# Reading a minibinder's interface with a Holliday junction resolvase

The binder covers a largely helical surface of a Holliday junction resolvase from Bacillaceae, where hydrophobic side chains lie among glutamates and other polar residues.

Target sequence: MNYVGIDPSTTTGICVLNEDGEVITTDEVKTDTKEEPQRFIELAEQVVNYIEQGDKVTIEGFSYGSKGQGVSTQYGIGWAIRIKLVELQEMNYIHGYTDVAPSALKKFVTGKGNAAKDIIMRDVFKKWGFENNSNNICDAYALARFGLEKGVE

Starting minibinder, 67 residues: MIRLNKDLYKIVKKKADEKGSEAARAILKEKKEYIDAHAGNAGAKKATKEDLSILNIFIALFRKLRQ

Modelled complex:
Amino acid sequence: MNYVGIDPSTTTGICVLNEDGEVITTDEVKTDTKEEPQRFIELAEQVVNYIEQGDKVTIEGFSYGSKGQGVSTQYGIGWAIRIKLVELQEMNYIHGYTDVAPSALKKFVTGKGNAAKDIIMRDVFKKWGFENNSNNICDAYALARFGLEKGVE
Amino acid sequence: MIRLNKDLYKIVKKKADEKGSEAARAILKEKKEYIDAHAGNAGAKKATKEDLSILNIFIALFRKLRQ
Repeated sequence: MNYVGIDPSTTTGICVLNEDGEVITTDEVKTDTKEEPQRFIELAEQVVNYIEQGDKVTIEGFSYGSKGQGVSTQYGIGWAIRIKLVELQEMNYIHGYTDVAPSALKKFVTGKGNAAKDIIMRDVFKKWGFENNSNNICDAYALARFGLEKGVE
Repeated sequence: MIRLNKDLYKIVKKKADEKGSEAARAILKEKKEYIDAHAGNAGAKKATKEDLSILNIFIALFRKLRQ
């Protein structure tokens, strides 16, 4: 049984930790398909390939109130992944997932919910020695670590 | 994706057997033959188009059998 962190985006961050907090897998998941909503469907299908039976999944929550270009794409990707997670839960492949608000994730990593954006990469390294040049993977690592340390489902 | 589909096959097969659904068993047999014929791809990084089709078929079968 592993802990999976998912950071939804057009280049979705993935991190899989074992029960000892050791990194099993990291990846950035994207699709060549640009047409929506097919893009969302394929992204979600590729993402769930990283989940093994009984894994505990933590996904970053939506940043409600966001506006501008790309907002509909962000919600589309986020909901498509969640739909697949619910489908796997219905089949008893997983027990469910945990939604972690962006501010809660920042607070968990840094102690401050309103810290600057790039501080997660720095503090993930400071706190656990994990280093990666992808913000998406660092966020996914923090999400998986949240699941491991907070006892999620 | 072949690993995920192997696990989903077992789940859906158990449900089809509980319900006595010969239609679901026939579909499962066909997709199991594909999965077994492509078992050497278990370490593949990306799901193929057929892997995704099988995934969605298993989800749909489970939902129907649950009703």

The binder's first helix rests against target Val48, Leu88, Met91 and Tyr93, while its third helix runs past target Glu45, Lys84, Glu87, Glu90 and Met91. Every structure here is modelled, and every effect on binding is computed from those models rather than measured. Each variant is compared with its parent, the best design so far, and all mutations are in the binder.

## 1. I59L

Ile59, in the binder's third helix, lies against target Glu87. Does its isomer leucine serve as well?

The swap is predicted to diminish binding. Leu59 touches target Lys84 and Glu87, and the binder's Lys45 backbone gains a hydrogen bond to target Asn49, but binder Leu8 loses target Leu88. The different branching may shift how the helices sit.

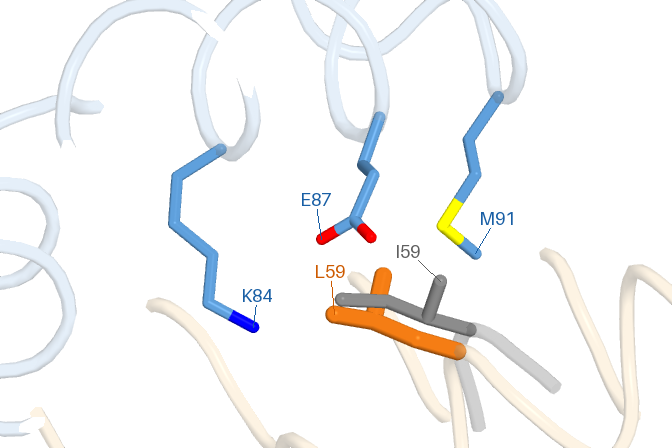
I59L near target Lys84, Glu87 and Met91, with the old side chain gray, the new one orange and target residues blue. In every panel, a dashed line is a polar contact in that particular model; the text counts only contacts that most of the models share.

## 2. A44S

Ala44, in a binder loop, only grazes target Asn49. What does adding a hydroxyl do?

Predicted binding diminishes sharply, and the variant cannot be placed reliably on the target. So light a contact hardly explains this, though serine might alter the loop's shape.

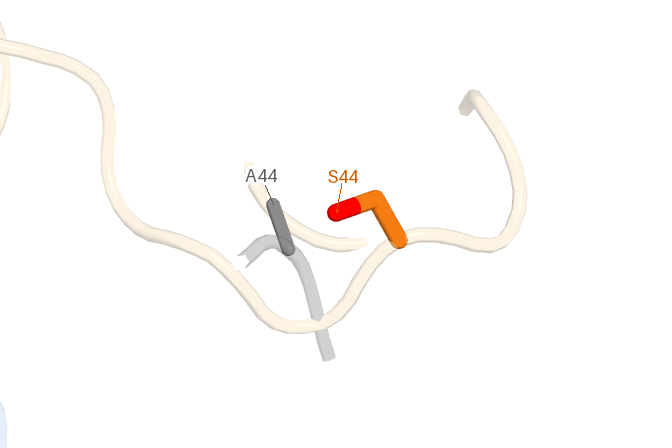
A44S, overlaid on the parent's pose, with no target residue near enough to draw.

## 3. F62P

The third helix sets Phe62 against target Met91. How does proline fare here?

It greatly diminishes predicted binding, leaving no dependable model of the complex. Proline removes the ring and lacks the backbone hydrogen that a helix uses, so both packing and helix probably suffer.

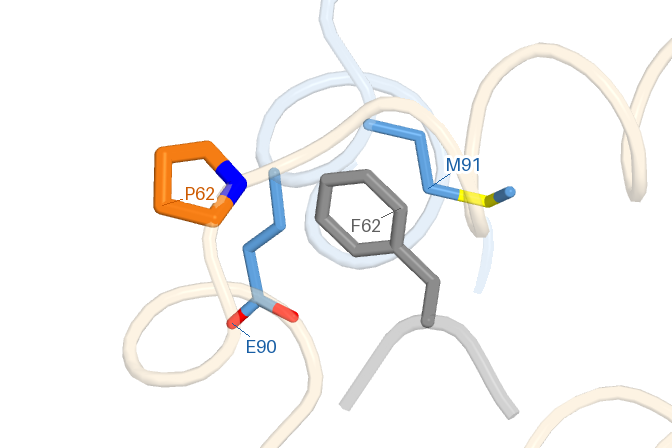
F62P, overlaid on the parent's pose, beside target Glu90 and Met91.

## 4. F62M

Can methionine take over the same contact between binder Phe62 and target Met91?

This mutation is predicted to diminish binding, though less than proline. Met62 still reaches Met91, but binder Leu8 and Leu55 lose target Leu88 and Glu45, respectively. The rigid ring may brace the wider interface better than a flexible chain.

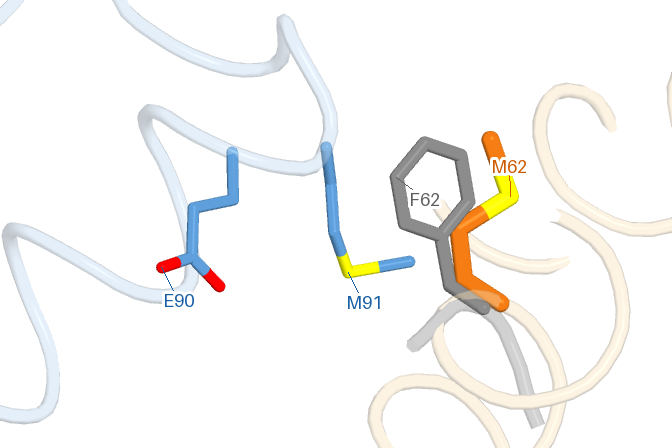
F62M beside target Glu90 and Met91.

## 5. I11T

Ile11, in the first helix, nestles against target Met91 and Tyr93. What happens with threonine, similarly branched but smaller and polar?

Modelled binding diminishes steeply, and no trustworthy pose emerges. A hydroxyl is probably costly to bury against these largely nonpolar side chains.

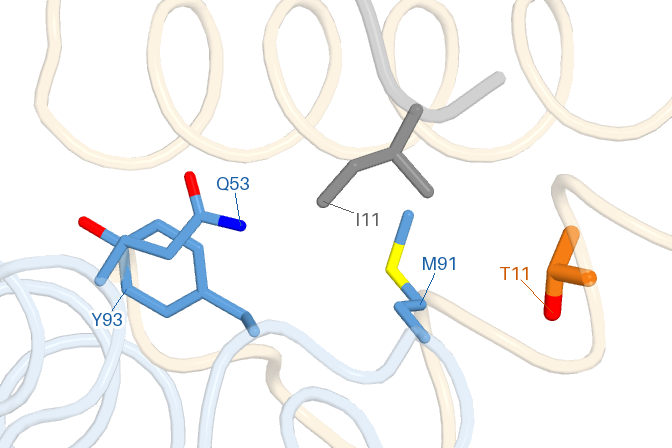
I11T, overlaid on the parent's pose, with target Gln53, Met91 and Tyr93.

## 6. R63Q

Arg63, in the third helix, lies along target Glu87 and forms salt bridges with it and Glu90. Can neutral glutamine stand in?

The change is predicted to diminish binding severely, and the binder's placement becomes uncertain. Glutamine can form hydrogen bonds, but this acidic pair likely calls for a positive charge.

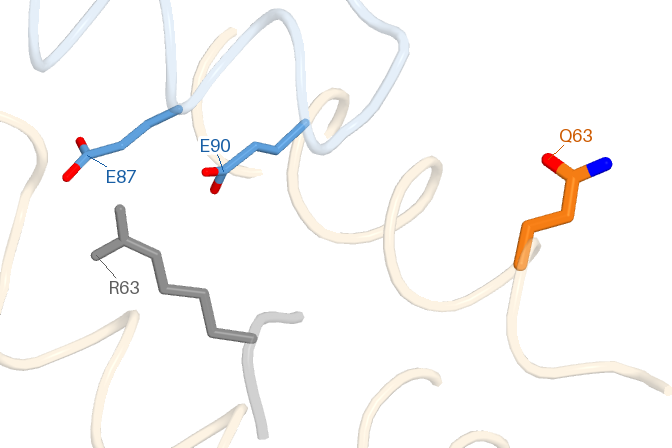
R63Q, overlaid on the parent's pose, with target Glu87 and Glu90.

## 7. L52M

Earlier in the third helix, Leu52 leans on target Glu45. What comes of a longer, unbranched methionine?

It is predicted to boost binding, and this variant becomes the parent. Met52 keeps the Glu45 contact, while the backbone of binder Lys45 gains a hydrogen bond to target Asn49. A flexible side chain may let the neighboring loop settle against the target.

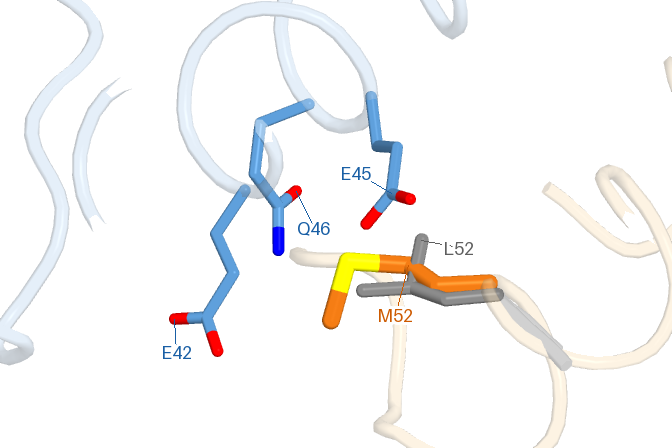
L52M with target Glu42, Glu45 and Gln46.

## 8. K29A and S53E

Neither Lys29 in the binder's second helix nor Ser53 in its third touches the target consistently. Does changing them to alanine and glutamate matter?

Together they boost predicted binding, and both are carried forward. Neither new residue makes a lasting target contact, so contacts offer no explanation. Steadier helices are one possibility, but the two effects cannot be separated.

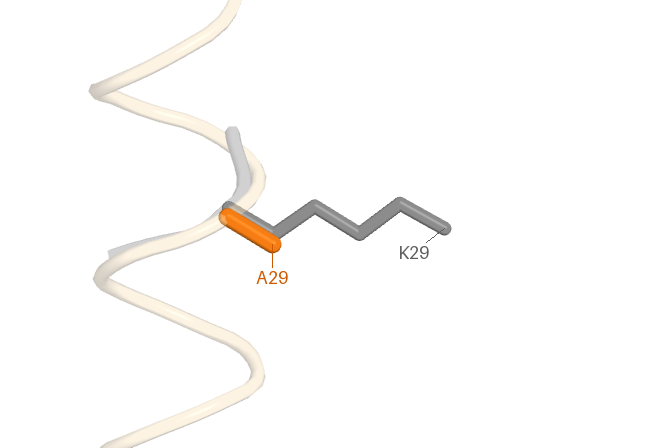
K29A, with no target residue near enough to draw.

## 9. V12F

Val12, in the first helix, just brushes target Met91. What does a large aromatic ring do here?

Computed binding diminishes dramatically, with no reliable bound arrangement. Phenylalanine may crowd the binder's own helices or the interface beside them.

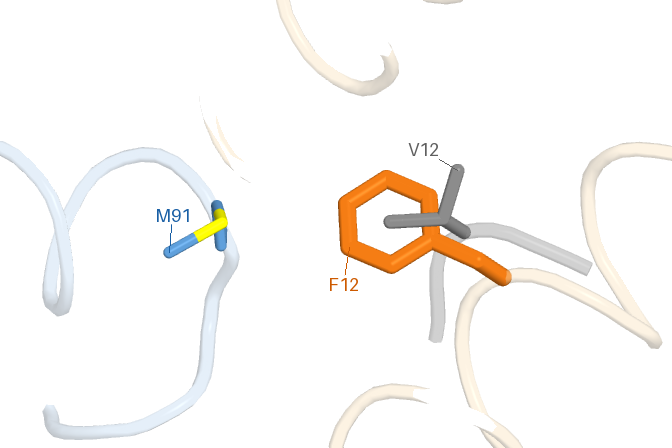
V12F near target Met91.

## 10. D7M

Asp7, also in the first helix, sits against target Tyr93. How does trading its charge for a long hydrophobic chain play out?

Methionine is predicted to diminish binding. It still touches Tyr93, so the contacts leave the reason open, although its length may be awkward here.

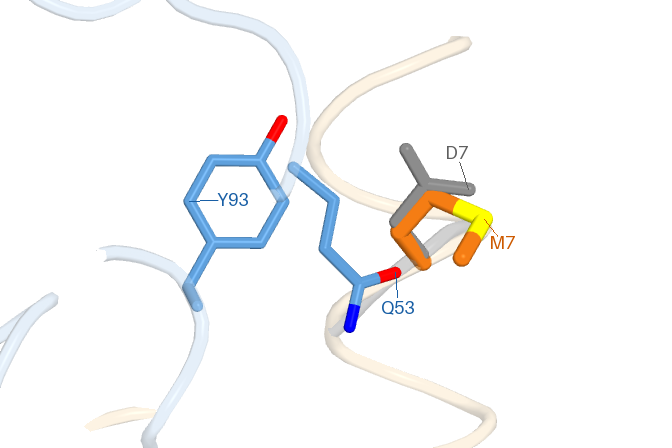
D7M with target Gln53 and Tyr93.

## 11. D7A

And if binder Asp7, against target Tyr93, becomes a small alanine?

Predicted binding gets a boost, and D7A joins the parent. Ala7 keeps the Tyr93 contact. Since methionine also removes the charge, the benefit plausibly depends on having a compact, helix-favoring residue beside the ring.

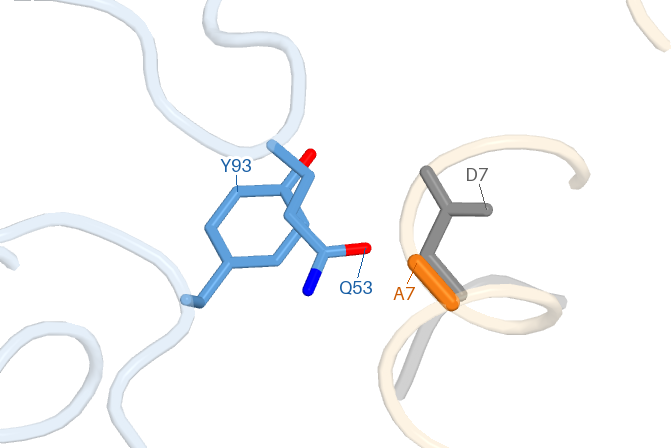
D7A with target Gln53 and Tyr93.

## 12. K45Y

Binder loop residue Lys45 hydrogen bonds to target Asn49 through its backbone. Does a tyrosine side chain make any difference?

The mutation diminishes predicted binding. The backbone bond survives, so that contact does not explain the result. Losing a positive charge near an acidic surface may contribute.

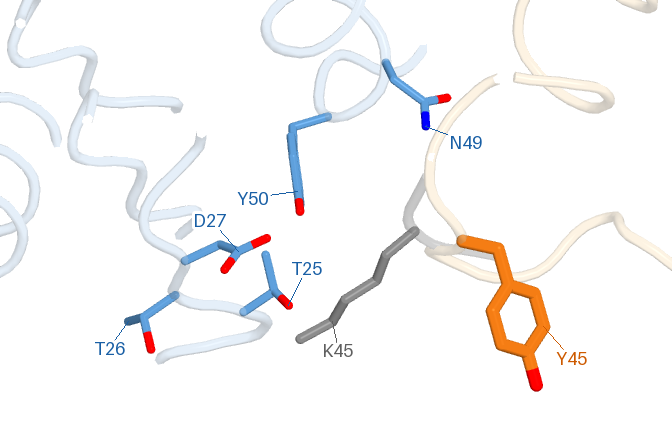
K45Y with target Thr25, Thr26, Asp27, Asn49 and Tyr50.

## 13. I11A

Binder Ile11 spans target Met91 and Tyr93. What follows from trimming it to alanine?

Binding is predicted to diminish. Ala11 loses Tyr93 and only skims Met91, suggesting that hydrophobic bulk matters. Threonine's larger penalty, though in an earlier parent, may reflect its polarity and weaker preference for helices.

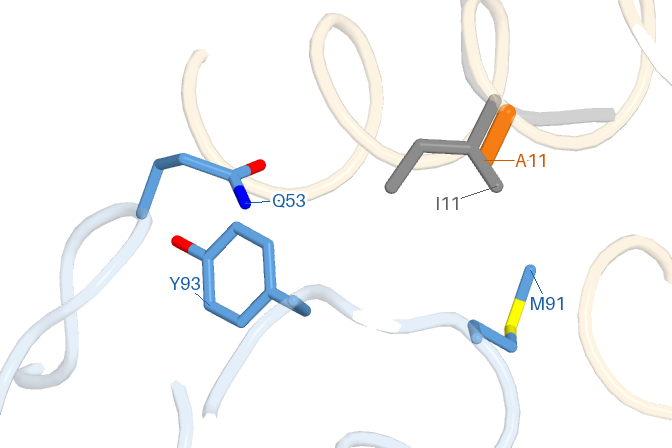
I11A with target Gln53, Met91 and Tyr93.

## 14. G40D and M52L

Gly40, in a binder loop, has no regular target partner, while Met52 in this parent touches target Glu45 and Gln46. What if the first becomes aspartate and the second returns to leucine?

The pair is predicted to diminish binding strongly. Asp40 finds no steady partner, Leu52 touches only Glu45, and binder Ile59 loses the contact it has with target Met91 in the parent. Reduced packing and a less pliable loop could both contribute, so neither mutation takes the blame alone.

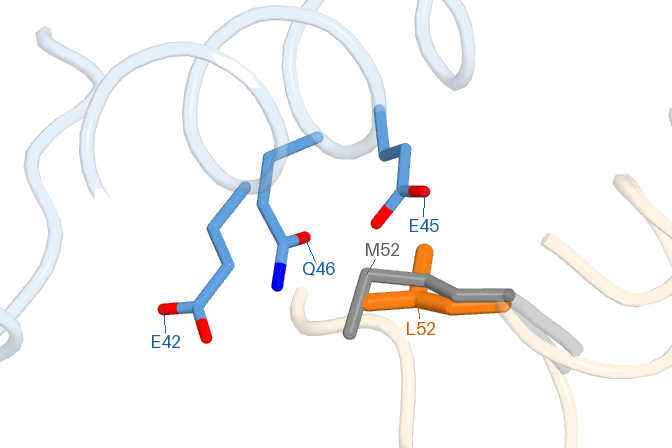
M52L with target Glu42, Glu45 and Gln46.

## 15. M52K and I59L

In the third helix, Met52 meets target Glu45 and Gln46, and Ile59 meets target Glu87 and Met91. How do lysine and leucine do in their places?

Together they diminish predicted binding. Lys52 retains only Glu45, and Leu59 exchanges Met91 for target Lys84. Binder Leu8 and Arg63 also stop packing against target Leu88 and Glu87, respectively, suggesting a looser fit overall.

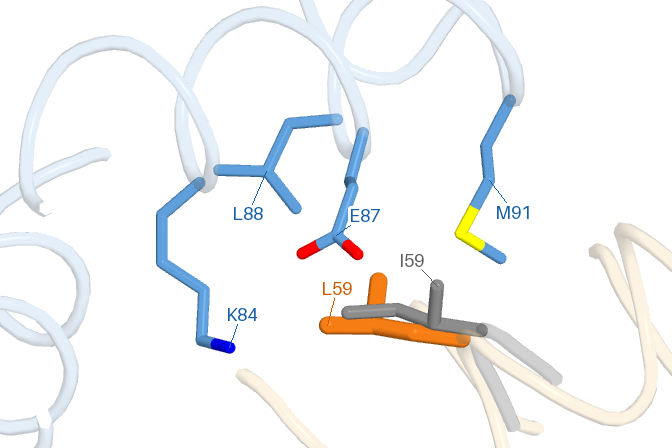
I59L with target Lys84, Glu87, Leu88 and Met91.

## 16. I59L

What if binder Ile59, against target Glu87 and Met91, becomes leucine while Met52 stays?

Alone, the mutation is predicted to diminish binding sharply. Leu59 again trades Met91 for target Lys84, and binder Arg63 no longer packs against Glu87. Isoleucine's shape appears to suit this site in both parents tested. Lys52 seems to soften the penalty in the previous variant, for reasons the contacts do not reveal.

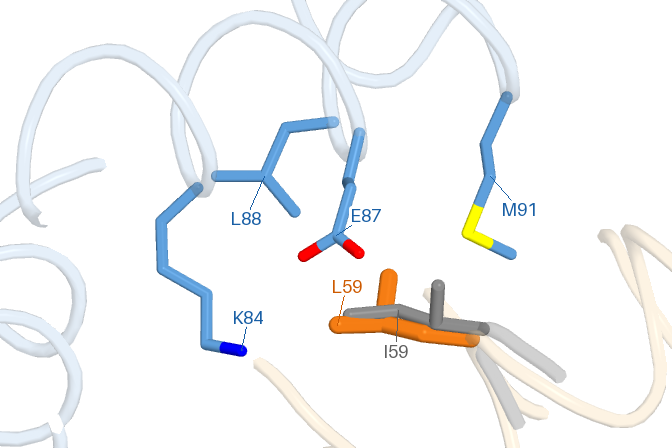
I59L beside target Lys84, Glu87, Leu88 and Met91.

## 17. M1I and A47F

The binder's terminal Met1 rests on target Asn49 and makes a backbone hydrogen bond to it, while loop residue Ala47 makes one to target Gln46. What do isoleucine and phenylalanine bring?

Predicted binding is greatly diminished. Both backbone bonds persist, but Ile1 loses the packing against Asn49. Phe47 adds contacts with target Glu45 and Asn49, binder Lys45 forms a salt bridge with target Asp27, and binder Met52 reaches target Glu42. These gains do not explain the outcome. They may come with strain, and either mutation could be responsible.

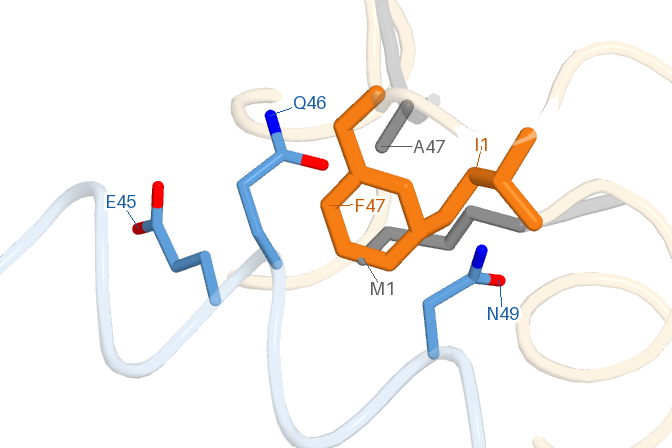
A47F and M1I with target Glu45, Gln46 and Asn49.

## What the target asks of a binder

The best design overall is variant 11, which carries D7A, K29A, L52M and S53E and is predicted to bind far better than the start.

Its sequence: MIRLNKALYKIVKKKADEKGSEAARAILAEKKEYIDAHAGNAGAKKATKEDMEILNIFIALFRKLRQ

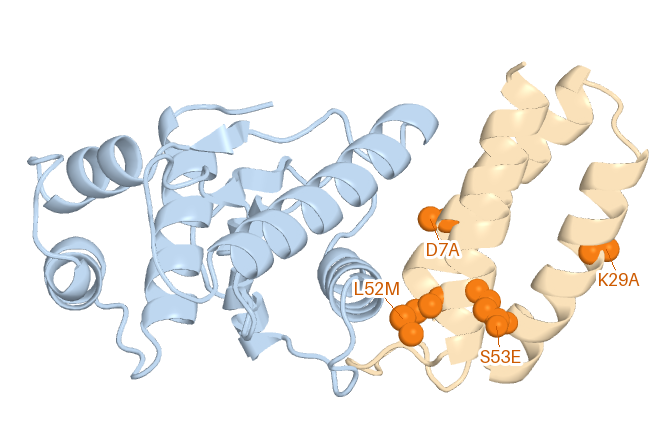
The final complex, with the target pale blue, the binder pale orange and side chains that differ from the start as orange spheres.

The predictions favor hydrophobic cover for target Met91 and Tyr93, with isoleucine at binder positions 11 and 59, phenylalanine at 62 and a small alanine at 7. Binder Leu4 and Leu8 complete this patch, though neither is varied. The acidic surroundings suit Arg63 opposite target Glu87 and Glu90, and flexible Met52 over target Glu45 and Gln46.

Polar contacts complete the modelled interface. Binder Arg3 and Arg66 pair with target Glu52 and Glu90, binder Asn56 hydrogen bonds to target Glu45 and Lys84, and binder positions 1, 45 and 47 supply backbone bonds.

The predictions disfavor proline or methionine at binder position 62, leucine at 59, a small or polar residue at 11, and loss of the charge at 63. They also argue against extra bulk at 7 or 12, serine at 44 and tyrosine at 45. On this surface, they appear to reward the fit of each side chain more than added contacts.